User: The target is a DUF721 domain-containing protein from a Lentimicrobiaceae bacterium, possibly just one domain of it: MNEDGYTLAELINEFYRRHNRESSLDEMKIIESWKSVVGGFIAAHTLDLRITKGILYVKVDADSLRNELMYSKSILLRNINRTTGTNILKDIVLI

The starting nanobody is: QVQLQESGGGLVQAGGSLRLSCAASGNIANIRRVGWYRQAPGKERELVASIESSGSTYYADSVKGRFTISRDNAKNTVYLQMNSLKPEDTAVYYCAAVARTRRSSGDHTITITTYWGQGTQVTVSS

Where do they meet?

Reply: The site covers target helices bearing M28, I31, E32, K35, A44 and H45, and a strand from L47 to I51 that pairs with the binder's CDR3. Numbering is sequential along each chain. All structures and outcomes here are computed predictions, with nothing measured in a lab.

User: The first round changes binder R to K at position 33 and I to V at position 110. What happens?

Reply: R33 hydrogen-bonds to the backbone of target A43 and T46 and rests on A44, while I110 contacts target M28. Predicted binding is reduced, so the start remains the running best. No reliable pose emerges; lysine may be unable to reproduce arginine's hydrogen bonds.

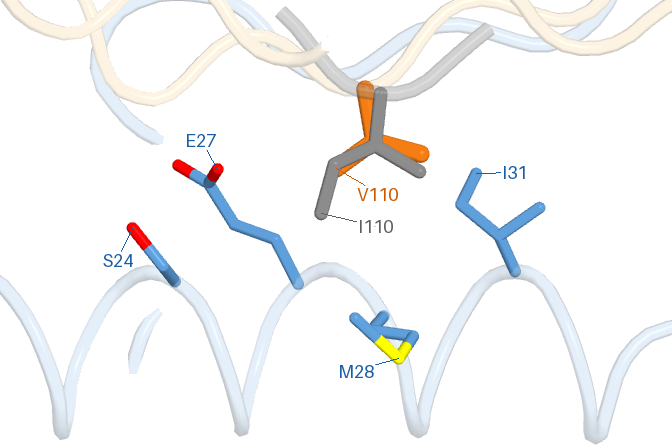
I to V at position 110 near target S24, E27, M28 and I31, with the old side chain gray, the new orange and target residues blue. Dashes in these pictures mark polar contacts in a single prediction; the text goes by what most predictions agree on, which may be fewer bonds.

User: What about I to V at position 110 with I to L at position 112?

Reply: I110 meets target M28; I112 lies against target I31 and L49, pairing backbones with L49. Predicted binding is improved, making this the running best. L112 keeps those contacts, V110 grazes M28 and I31, and binder T114 gains a backbone-to-backbone hydrogen bond with target L47. Together, the mutations may let the strands align better.

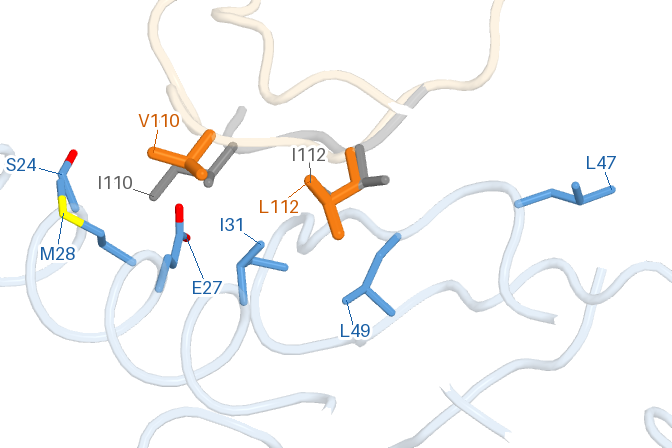
I to L at position 112 and I to V at position 110, near target M28, I31 and L49.

User: And H to I at position 108?

Reply: H108 only brushes target E27. The mutation is predicted to be neutral and is not kept. Isoleucine settles against target R21, S24 and L25, but these contacts apparently add little.

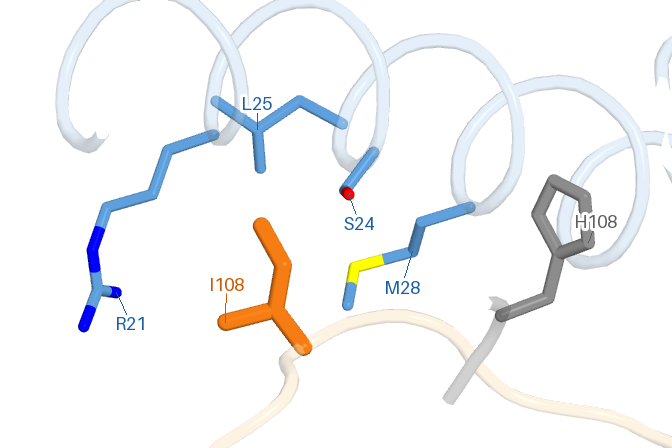
H to I at position 108, superimposed, near target R21, S24 and L25.

User: S to N at position 56, with L to F at position 112?

Reply: S56 grazes target K35, and L112 sits against target I31 and L49. Predicted binding is greatly reduced, and both are dropped. The variant has no dependable pose. Phenylalanine might crowd the paired strands, though its effect is not isolated.

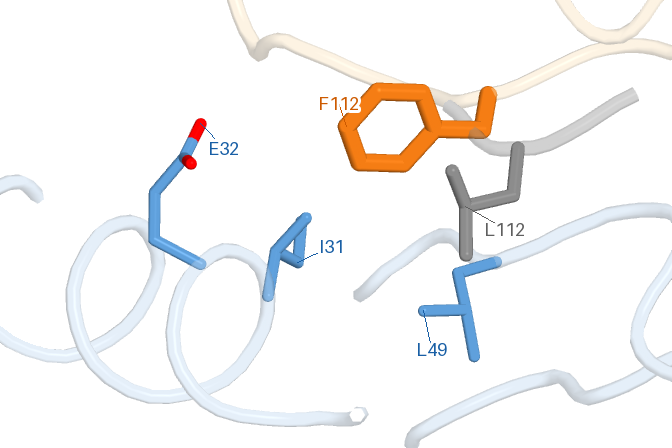
L to F at position 112, near target I31, E32 and L49.

User: How do V to G at position 98 and T to S at position 113 fare?

Reply: V98 lightly touches target T46 and L47; T113 skims target L47 and D48. The pair is computed to be unfavorable and is discarded. S113 behaves like threonine, but G98 loses contact, and binder R33 lets go of target A43 and A44. Valine may help support that arginine.

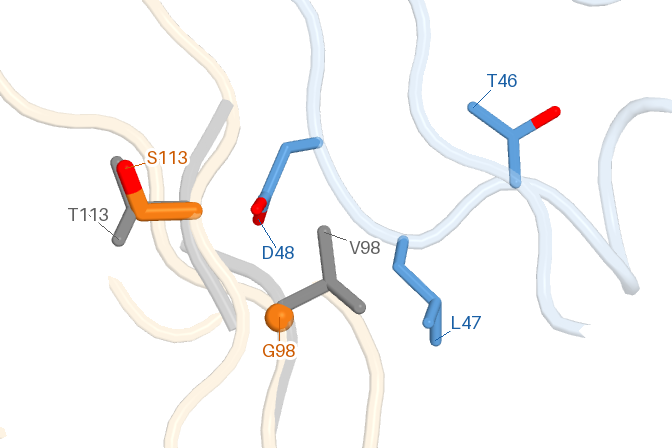
V to G at position 98 and T to S at position 113, near target T46, L47 and D48.

User: E to D at position 52, with R to L at position 100?

Reply: E52 forms a salt bridge with target K35, and R100 with target E32. This round is predicted to be beneficial and becomes the running best. D52 keeps its bridge, while L100 instead leans on target M28. Leucine plausibly suits that nonpolar side chain, although either mutation could supply the gain.

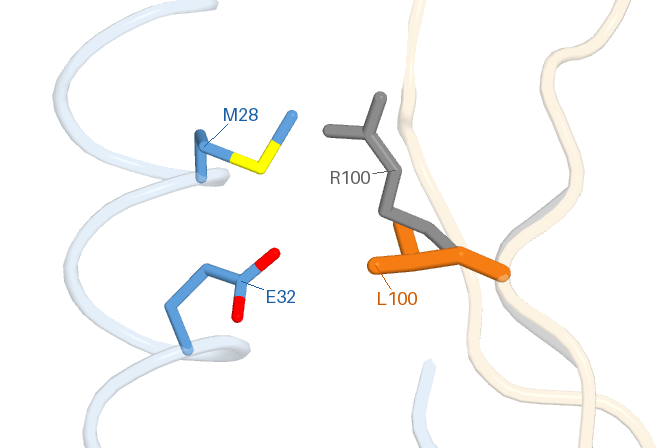
R to L at position 100, near target M28 and E32.

User: What of R to A at position 33 and Y to F at position 58?

Reply: R33 bonds to the target backbone at A43 and T46. Y58 lies on target F41 and A44 and hydrogen-bonds to H45. The pair is predicted to be strongly deleterious, so neither stays. The binder cannot be placed confidently, perhaps because both mutations remove hydrogen-bonding groups.

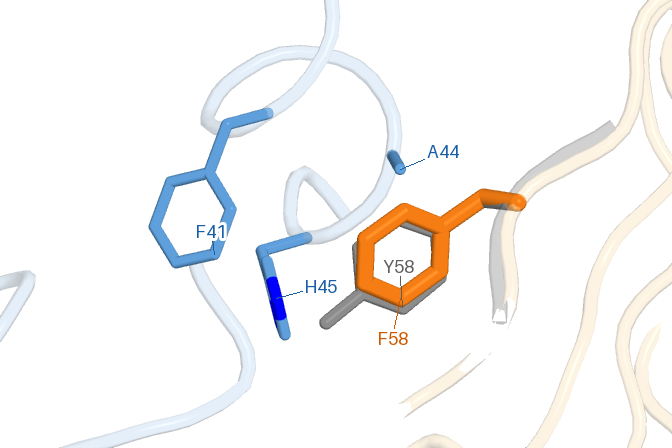
Y to F at position 58, superimposed, near target F41, A44 and H45.

User: And S to D at position 56?

Reply: S56 makes only glancing contact with target K35. Predicted binding is improved, and D56 joins the running best. It forms a salt bridge with K35 alongside binder D52, and this charge pairing probably explains the gain.

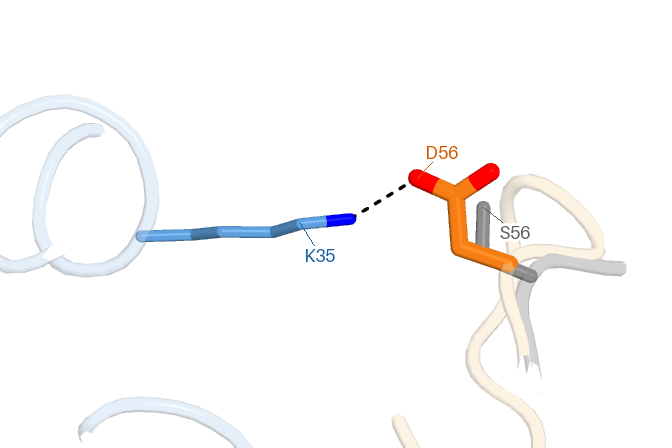
S to D at position 56, near target K35.

User: And S to D at position 54?

Reply: S54 has no consistent target contact. Predicted binding is unchanged, so serine stays. D54 does form a salt bridge with target K35, but binder D52 and D56 may already satisfy that charge.

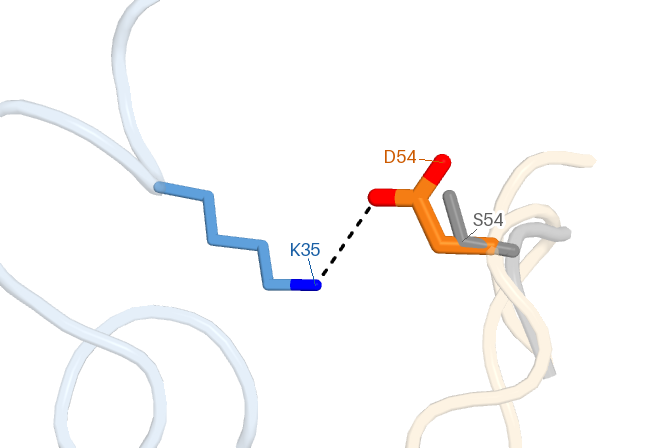
S to D at position 54, near target K35.

User: What follows from L to F at position 100 and R to S at position 102?

Reply: Both original residues rest on target M28. The combination is computed to be unfavorable and is set aside. F100 spreads across target M28, I31 and E32, and binder T109 reaches target R50, but S102 disengages. Losing arginine's contact may outweigh the additions, or the ring may fit less well.

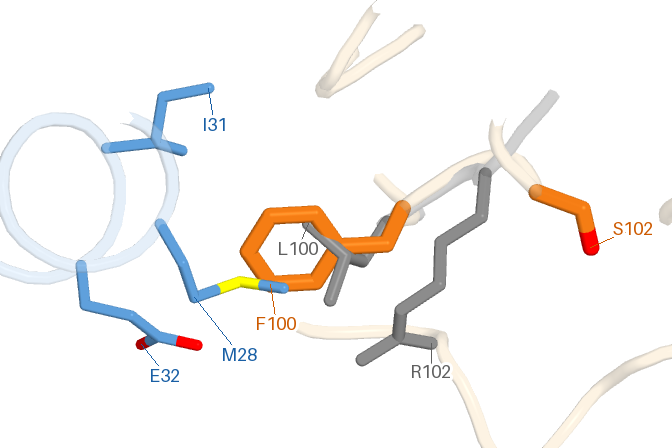
L to F at position 100 and R to S at position 102, near target M28, I31 and E32.

User: D to Q at position 52, with T to V at position 114?

Reply: D52 pairs with target K35, and T114 hydrogen-bonds with target L47 and D48. Predicted binding is sharply reduced; the running best stands. No trustworthy pose results. Glutamine lacks the charge and valine the hydroxyl that bonds to L47's backbone, so either loss could matter.

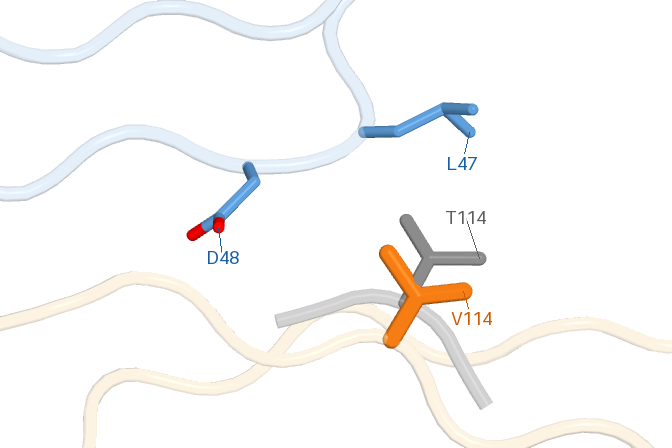
T to V at position 114, near target L47 and D48.

User: How about G to R at position 106 and T to K at position 113?

Reply: G106 makes no lasting contact, and T113 skims target L47 and D48. The round is predicted to be neutral, and neither is adopted. The replacements engage just as little, which may explain the tolerance, although binder V110 loses contact with target I31.

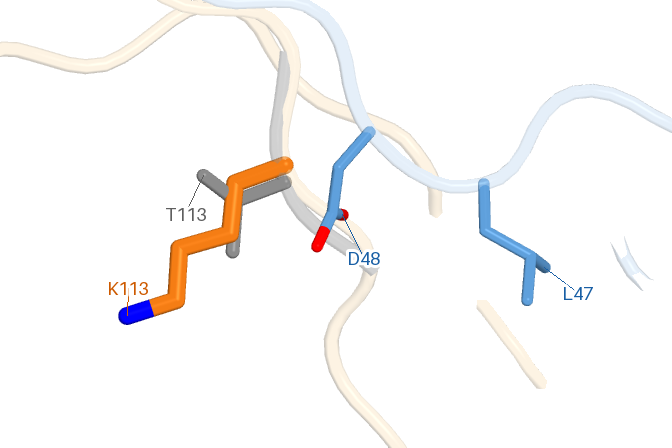
T to K at position 113, near target L47 and D48.

User: T to L at position 111, with L to I at position 112?

Reply: T111 leans on target R50, and L112 on target I31 and L49. Computed to be highly unfavorable, the pair is dropped. I112 retains its contacts, but L111 only brushes target L49 and R50. Binder R32 also loses its salt bridge to target E32, and binder V110 leaves target M28, suggesting a disturbance that spreads beyond the strand.

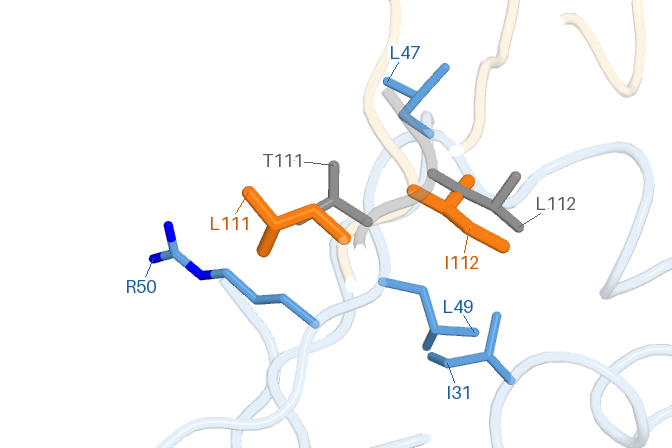
T to L at position 111 and L to I at position 112, near target I31, L49 and R50.

User: What if S to D at position 54 comes with S to G at position 105?

Reply: Neither serine steadily touches the target. Predicted binding is unchanged, as is the running best. G105 stays unengaged, and D54 again forms a seemingly redundant bridge to target K35.

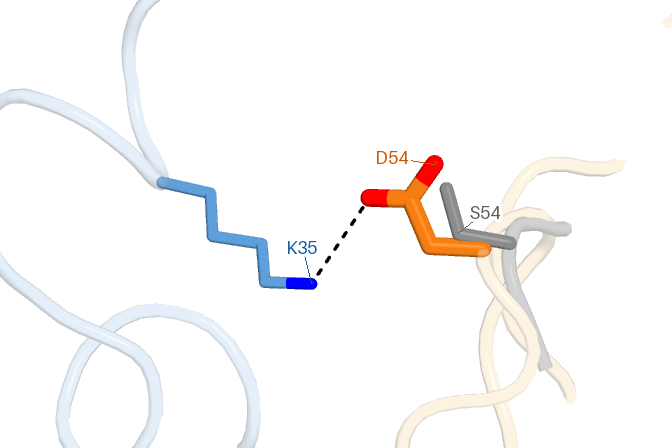
S to D at position 54, beside target K35.

User: R to F at position 33, with L to M at position 112?

Reply: R33 holds the target backbone at A43 and T46, while L112 meets target I31 and L49. These mutations are predicted to be severely deleterious and are not kept. Without a reliable pose the cause is uncertain, but phenylalanine cannot supply arginine's hydrogen bonds.

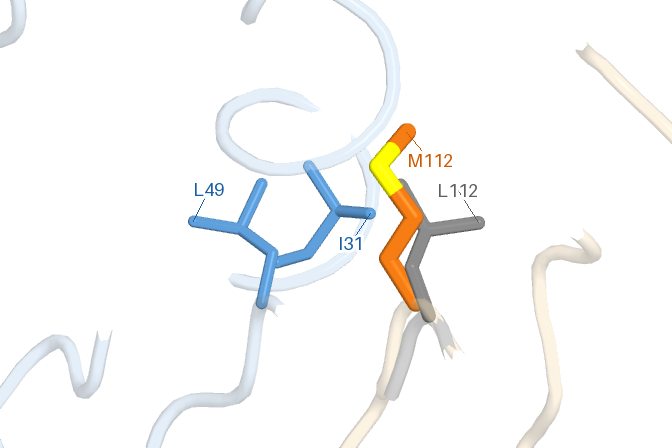
L to M at position 112, near target I31 and L49.

User: And H to Y at position 108, with T to Y at position 113?

Reply: H108 now rests against target N20 and S24; T113 grazes target L47 and D48. Predicted binding is reduced, so both are left out. Y108 makes a backbone hydrogen bond with S24, and Y113 still hardly engages. Binder T114 loses its backbone pairing with target L47, which may account for the decline.

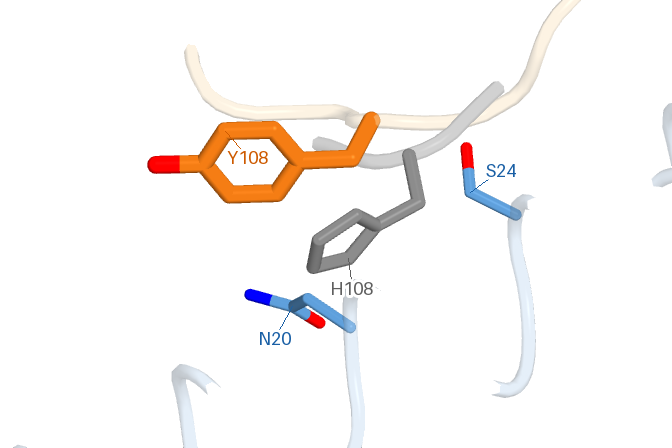
H to Y at position 108, near target N20 and S24.

User: Which design is best overall?

Reply: The one from round eight, carrying D52, D56, L100, V110 and L112. Its interface is confidently modelled, and predicted binding is greatly improved over the start. Its sequence is: QVQLQESGGGLVQAGGSLRLSCAASGNIANIRRVGWYRQAPGKERELVASIDSSGDTYYADSVKGRFTISRDNAKNTVYLQMNSLKPEDTAVYYCAAVALTRRSSGDHTVTLTTYWGQGTQVTVSS

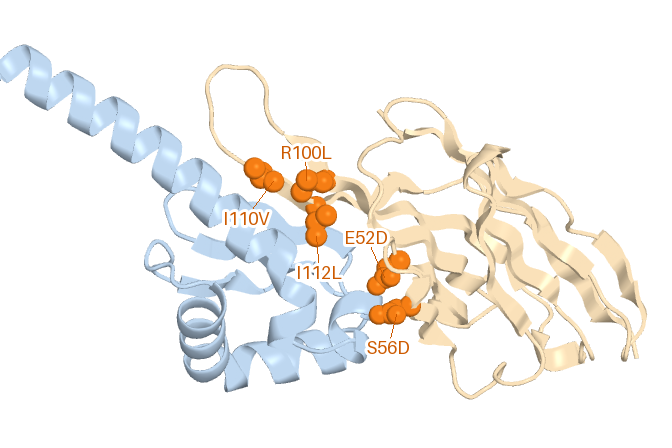
The final complex, with the target pale blue, the binder pale orange and side chains that differ from the start as orange spheres.

User: What does this target want from a binder?

Reply: The predictions favor a CDR3 that pairs with the target strand: leucine at 112 against target I31 and L49, threonine at 114 bonding to target L47, and threonine at 111 on target R50. Around target M28, they favor modest nonpolar side chains at binder positions 100 and 110, with R102 retained.

They also favor matched charges, with binder aspartates at 52 and 56 facing target K35 and binder R32 facing target E32. Binder R33 and Y58 supply hydrogen bonds around target A43 to T46. From the binder's framework, Y37, L47 and W116 meet target D61, H45 and L47, respectively.

They disfavor variants that replace R33 or L112, remove the hydroxyl at 58 or 114, or shrink V98, although these mutations all come paired with others, so individual blame is uncertain. Extra contacts alone are not enough: neither another acid at 54 nor isoleucine at 108 improves predicted binding.